Researcher: The target is a PadR-like family transcriptional regulator from Methanobacterium.

Target sequence: MEEKGSNPLEDSKSTNHDPNKLENELDCNSELSKLKKYDIKLLKSMKGFGKTLILWIISKERIHGYEIMSKINKVNPAEQEQLQGKPGKIYPILHDLEKAGLIEGTWESHGKRKVKYYEITEEGVQTLERIKKVFKCHRTALLEEFWRDIFDKND

Starting minibinder: QEEYRERLRKAKTPEEFADAAWDMEYELFIEFLEALLEAKENGGDEEEVEREYQRKLRALNEELRRLYREFRRRNQ

Predicted structure:
């Protein structure tokens, strides 16, 4: 058997970051120590690929609902307008995230129409940052490679 | 757990496969966070909790890759 302990650690040496690796370890534990039972309840409510993707999209920019649908539809371009009108698509997810206080919706004029504009809240940012850091710290590189294979569509 | 595997076996599109696979990993991650928080609060063995999680992640990866190969073959 190869020296297992040396392979994963050495491959992820984070180039140039020996002192920062210790700080990164402390950052992961620091984020975990901030975690509360309420945060775990919120994380459970984020179950489902669509919820996580949508919150991540909104965390990157303040965005209109139809733009969110457009970004999601890059994977399934069949019907963008279908997503806007279907309750089982993104709007129930947006509603749940808004009820949980992770995003906030406001109406803006966009040309002749009013569109609902979403942005992540302070609690949403804190929750997403904790999720991202803890998940990144405690995930294997093999699963990251698996997910890359799925999204590359090299069939 | 068996529910997710059934969803993976019945998946017809890459999106359906990814959705079920994500749910499996996410549930395992939540279980890890709960166990780790409990260990921190009660002075438990945090390293053992993490070792168990990593063992489960490796097993999940092996299973997901096998099921994904089967998925691709049946949806060529």
């Amino acid at each position: 058997m190869e020296e297992k302990g040396s392979n994963p650690l050495e491959d992820s040496k984070s180039t140039n970051h020996d002192p920062n690796k210790l700080e990164n370890e402390l950052d992961c534990n620091s984020e975990l120590s901030k975690l509360k039972k309420y945060d775990i309840k919120l994380l459970k409510s984020m179950k489902g690929f669509g919820k996580t993707l949508i919150l991540w999209i909104i965390s990157k920019e303040r965005i209109h609902g139809y733009e969110i649908m457009s970004k999601i539809n890059k994977v399934n371009p069949a019907e963008q307008e279908q997503l806007q009108g279907k309750p089982g698509k993104i709007y129930p997810i947006l509603h749940d995230l808004e009820k949980a206080g992770l995003i906030e919706g406001t109406w803006e004029s966009h040309g002749k129409r009013k569109v609902k504009y979403y942005e992540i809240t302070e609690e949403g940012v804190q929750t997403l940052e904790r999720i991202k850091k803890v998940f990144k710290c405690h995930r294997t590189a093999l699963l990251e490679e698996f997910w890359r294979d799925i999204f590359d569509k090299n069939d | 757990q068996e529910e997710y595997r059934e969803r993976l076996r019945k998946a017809k599109t890459p999106e359906e496969f990814a959705d079920a696979a994500w749910d499996m990993e996410y549930e395992l991650f939540i279980e890890f966070l709960e166990a780790l928080l409990e260990a921190k609060e009660n002075g438990g063995d945090e390293e053992e909790v993490e070792r168990e999680y990593q063992r489960k992640l490796r097993a999940l990866n092996e299973e997901l890759r096998r099921l994904y190969r089967e998925f691709r073959r049946r949806n060529q």

Modeller: Every structure and outcome here is computed, not measured in an assay.

Researcher: Does W22F+N61H make the binder bind better?

Modeller: No, predicted binding stays about the same, so the starting design stays. On binder helix 2, W22 lies against target G48, F49, T52, F135 and W147, whereas the smaller phenylalanine reaches only L143. On helix 3, position 61 trades target L142 and L143 for F146. The binder also shifts, which may offset the lost packing.

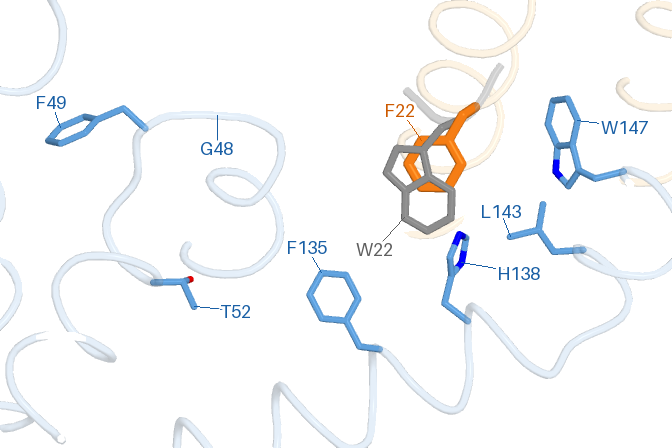
W22F near target F49, F135 and L143, with the old side chain gray, the new one orange and target residues blue. Throughout, dashed lines are the polar contacts of just the one model drawn; some don't hold up in repeat predictions, and the text doesn't count them.

Researcher: What would you expect W22Y+E25S to do to binding?

Modeller: Strengthen it, by prediction, making this the best design so far. Tyrosine keeps most of tryptophan's packing and adds a hydrogen bond to target T52. Nearby, serine gives up glutamate's salt bridge to target R139 and hydrogen bond to W147, and only grazes T140. Neither mutation can be credited separately.

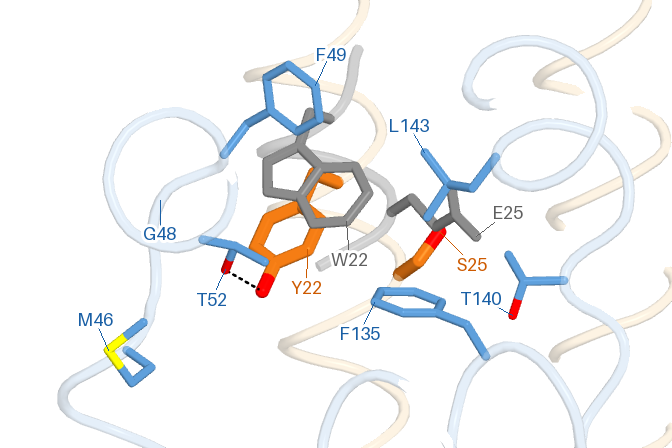
W22Y+E25S near target F49, T52, F135 and T140.

Researcher: Does P14Y+N61F lose or gain affinity relative to that design?

Modeller: It loses predicted affinity and is dropped. Position 14, early in helix 2, goes from brushing target F146 to having no lasting contact. Position 61 leaves target T140 for L9, E145 and F146. The binder moves, and its D19 and Y22 lose their hydrogen bonds to the target, which may outweigh the new packing.

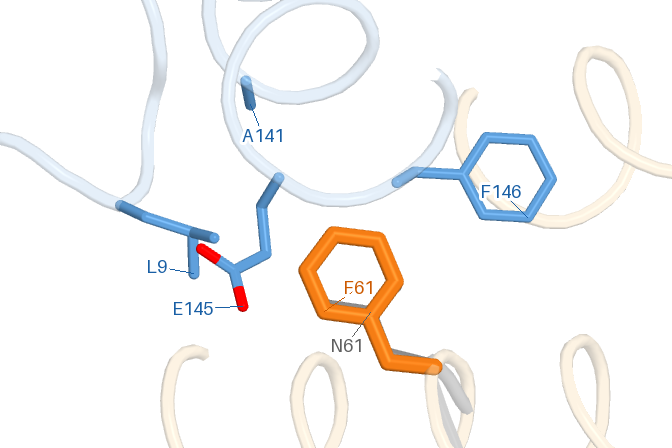
N61F near target L9, E145 and F146, with the old binder laid onto the new pose.

Researcher: Is Y4W+S25M an upgrade?

Modeller: No, it's a predicted sideways move, and is not kept. On helix 1, tryptophan loses tyrosine's hydrogen bond to target K47. The longer methionine settles against target T140 and L143, while binder Y22 loses touch with target L143. Gains and losses may cancel.

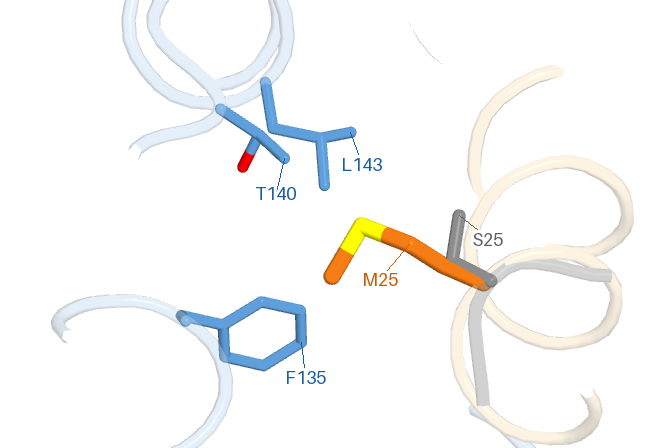
S25M near target F135, T140 and L143.

Researcher: Does L57Q make the binder stickier?

Modeller: No, it is modelled as about equally sticky, so leucine stays. Either side chain rests against target H138 from helix 3, suggesting that this contact accepts a polar residue of similar size.

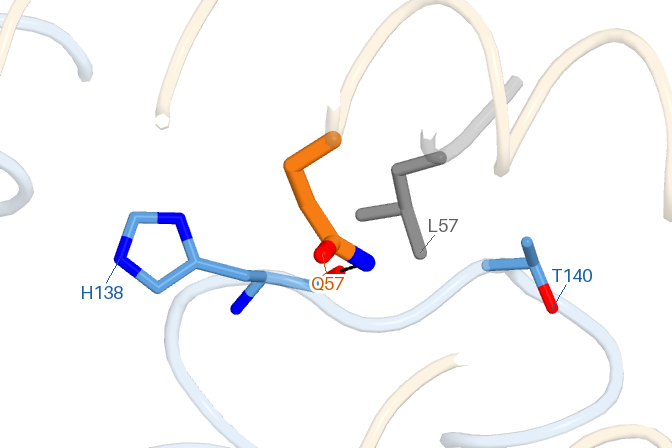
L57Q near target H138 and T140.

Researcher: How does P14L+Y26W change affinity?

Modeller: The prediction is that it lowers it. Leucine gains nonpolar contact with target F146 and I150. In the middle of helix 2, tryptophan keeps tyrosine's hydrogen bond to the target L43 backbone but exchanges F135 for I131. This mutant alone cannot show which mutation is responsible, and neither is kept.

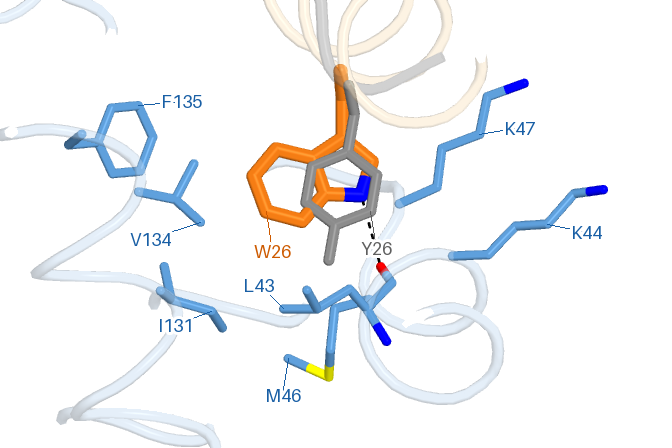
Y26W near target L43, I131 and F135.

Researcher: Does Y22K improve binding?

Modeller: No, computed binding stays about the same, and tyrosine remains. Lysine gives up the ring's packing and its hydrogen bond to target T52, touching only W147. The binder repositions, bringing its E34 against target I40 and its L64 against target F146, perhaps in compensation.

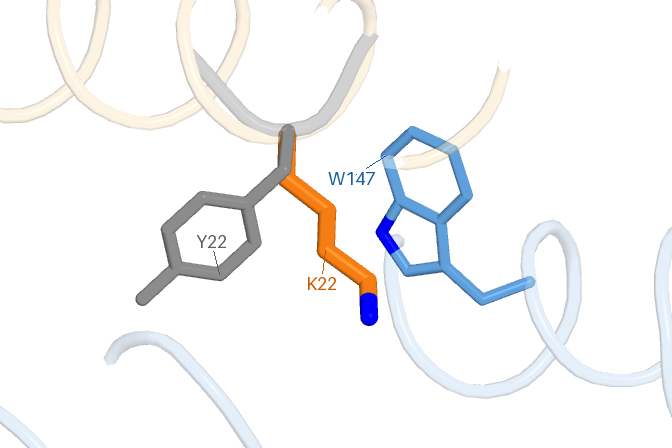
Y22K near target W147, with the old binder laid onto the new pose.

Researcher: What should Y26W do by itself?

Modeller: It is expected to weaken binding, so tyrosine stays. Tryptophan again retains the backbone hydrogen bond and the contacts with target L43, M46 and K47, and again swaps F135 for I131. This mutation could therefore explain the earlier P14L+Y26W result. The larger ring plausibly fits this site less well.

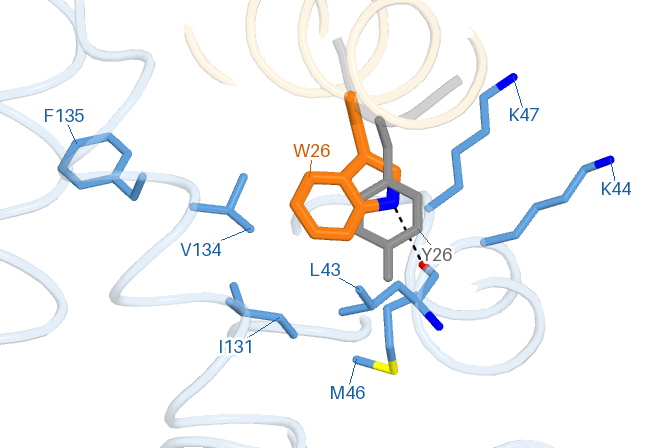
Y26W among target L43, M46, K47, I131 and F135.

Researcher: Does I30K+Y68H lose or gain affinity?

Modeller: It loses a great deal of predicted affinity and is discarded. Binder I30 lay against target L43 and K44, while Y68, on helix 3, contacted target L142 and F146 and hydrogen-bonded to D149. The mutant cannot be placed reliably, so its contacts are unknown. A lysine beside target K44 could be repelled, and histidine offers less nonpolar surface, but either explanation is conjecture.

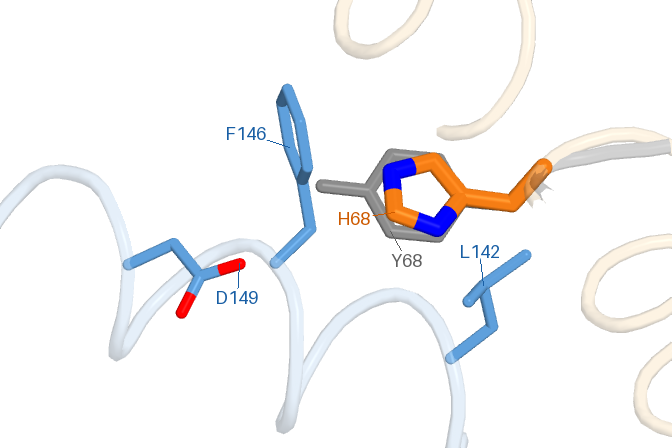
Y68H near target L142, F146 and D149, with the mutant laid onto the earlier design's pose.

Researcher: Is P14L+R65I an upgrade over the best design so far?

Modeller: No, it's computed as a sideways move and is left behind. Leucine finds no stable partner this time. On helix 3, isoleucine sits against target L142, which arginine only skimmed, but neighbouring binder L64 loses that same contact, so there may be little net change.

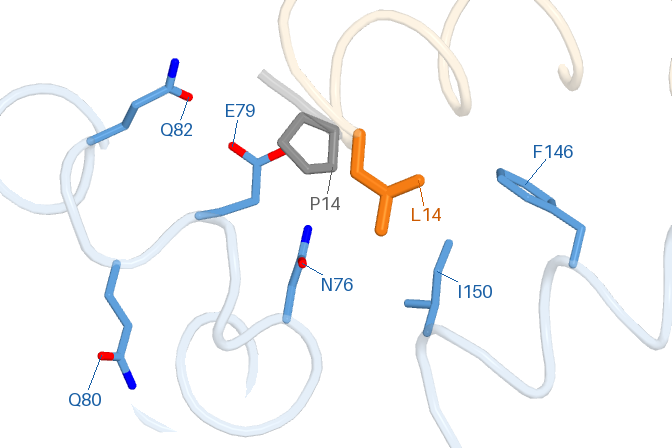
P14L near target N76, F146 and I150.

Researcher: Does L33F make the binder stickier?

Modeller: No, far less sticky in the prediction, so leucine stays. From helix 2, it nestles among target L32, L35 and I40. With phenylalanine, no trustworthy bound arrangement emerges. Both residues are hydrophobic, so the likely problem is shape: a larger, rigid ring may not fit this cluster.

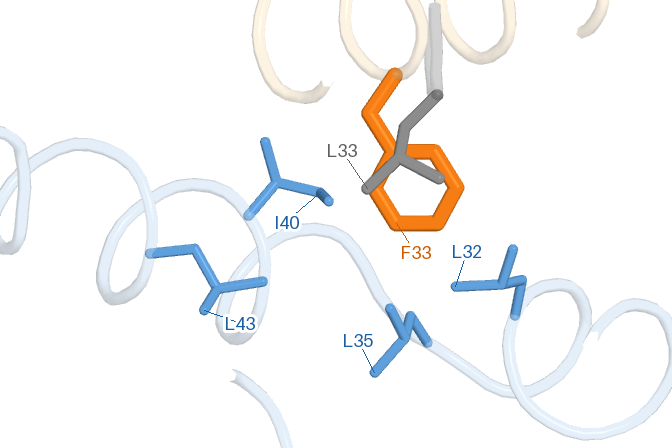
L33F near target L32, L35, I40 and L43.

Researcher: How does Y22S+R65M change affinity?

Modeller: It leaves predicted affinity about unchanged, and is not adopted. Serine loses tyrosine's packing and hydrogen bond, and methionine makes no lasting contact where arginine made little. The binder shifts, with its E34 and L64 gaining the same contacts as in Y22K. Position 22 looks more replaceable than its extensive contacts suggest.

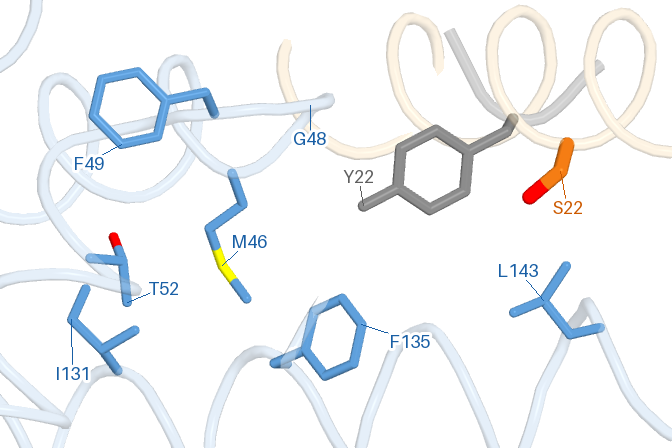
Y22S near target G48, F49, T52 and F135.

Researcher: Does D19E make it bind better?

Modeller: Yes, predicted binding goes up greatly, and this becomes the best design so far. On helix 2, the longer glutamate still touches target F49 but loses aspartate's hydrogen bond to its backbone. The pose changes, and binder D23 takes over that bond, leaving target G48. Binder S25 gains target F135, and binder F29 gains target L43, although binder Y4 and I30 each give up a contact. The benefit may come from this broader reseating.

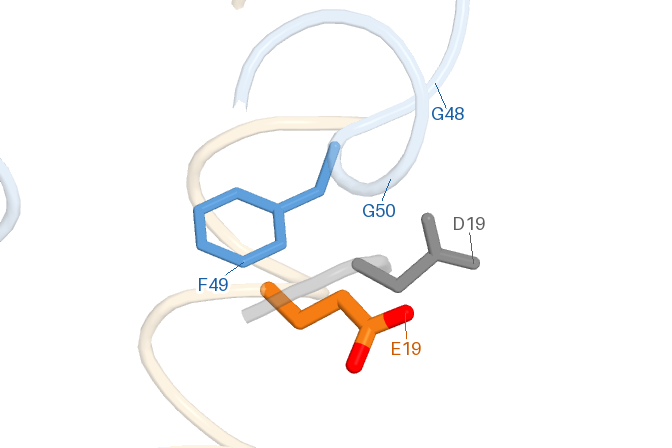
D19E near target G48, F49 and G50.

Researcher: What would you expect from L36Y+L57Y?

Modeller: Weaker predicted binding, so both leucines stay. Tyrosine at 36, on helix 2, makes fuller contact with target L32, while tyrosine at 57 keeps target H138. The binder shifts, separating its L33 from target L43 and its F17 from target L142. Other contacts form, however, so the cause is unclear.

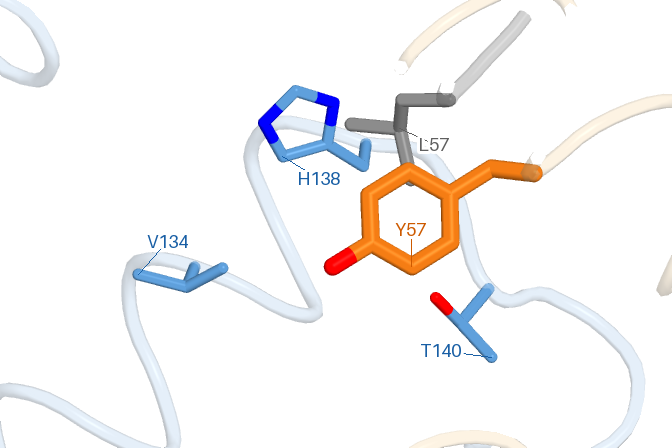
L57Y near target V134, H138 and T140.

Researcher: Does L37Q+E50F lose or gain affinity?

Modeller: It gains predicted affinity and becomes the best design so far. On helix 2, glutamine keeps leucine's contact with target I40 but loses target K37. On helix 3, glutamate touched only target N29, whereas phenylalanine also covers L32 and S33. Burying more of that surface plausibly helps, though the mutations are not separated.

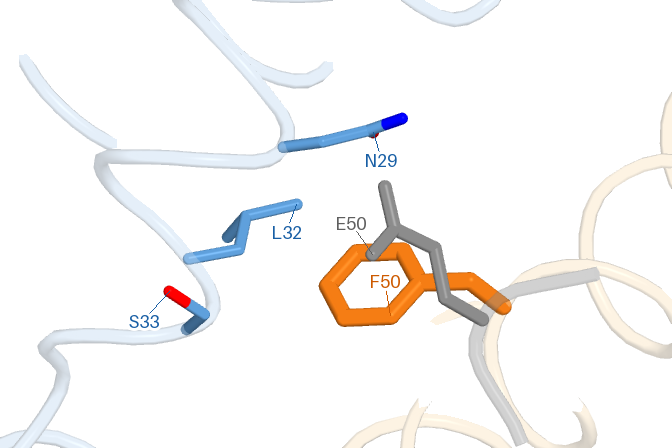
E50F near target N29, L32 and S33.

Researcher: Is E16V+E34W an upgrade on that?

Modeller: No, it's a predicted downgrade and is dropped. Both positions lie on helix 2. Valine rests on target A78, which glutamate hardly reached. Tryptophan spreads over target K37, I40 and K41 but forfeits the salt bridge to K44. An acid may suit this lysine-rich patch better, although valine could also contribute to the loss.

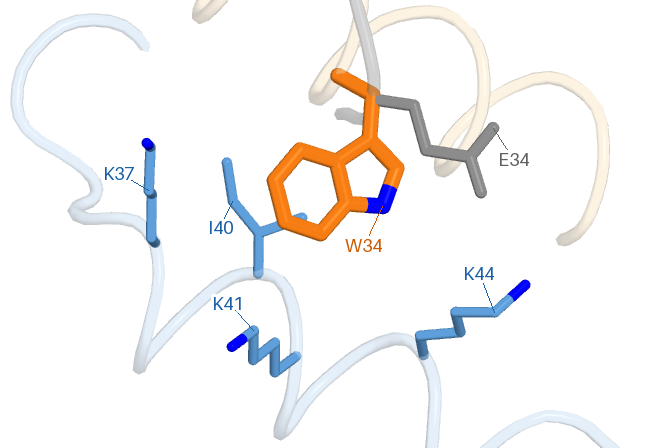
E34W near target K37, I40, K41 and K44.

Researcher: Which design is best overall?

Modeller: The one carrying D19E+W22Y+E25S+L37Q+E50F. It is predicted to bind far better than the start, with a confidently modelled interface.

Final sequence: QEEYRERLRKAKTPEEFAEAAYDMSYELFIEFLEALQEAKENGGDEEEVFREYQRKLRALNEELRRLYREFRRRNQ

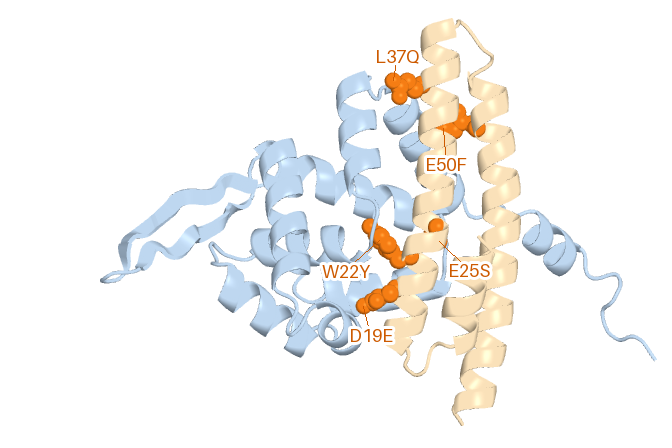
The final complex, with the target pale blue, the binder pale orange and side chains that differ from the start as orange spheres.

Researcher: What does this target want from a binder?

Modeller: The predictions favor a closely fitted, largely nonpolar face on helix 2. That means tyrosine at 26, bonding to the target L43 backbone and touching F135; phenylalanine at 29, against target L32, L43 and V134; and aliphatic residues at 30 and 33, along the target stretch from I40 to K47.

Around that face, they favor acids. Binder E19, the largest single improvement, ends up hydrogen-bonded to target N76, despite lying near target E79. Binder D23 bonds to the target F49 backbone, and binder E34 and E41 pair with target K44 and K37, respectively. On helix 3, binder F50 covers target L32, binder Y53 and L57 meet target H138, and binder Y68 meets target L142. The binder's Y22 with S25, and Q37 with F50, are favored as pairs, though position 22 tolerated very different side chains before D19E.

The predictions argue against larger rings at 26 and 33 and, less certainly because they came with other mutations, against lysine at 30, tryptophan at 34 and phenylalanine at 61.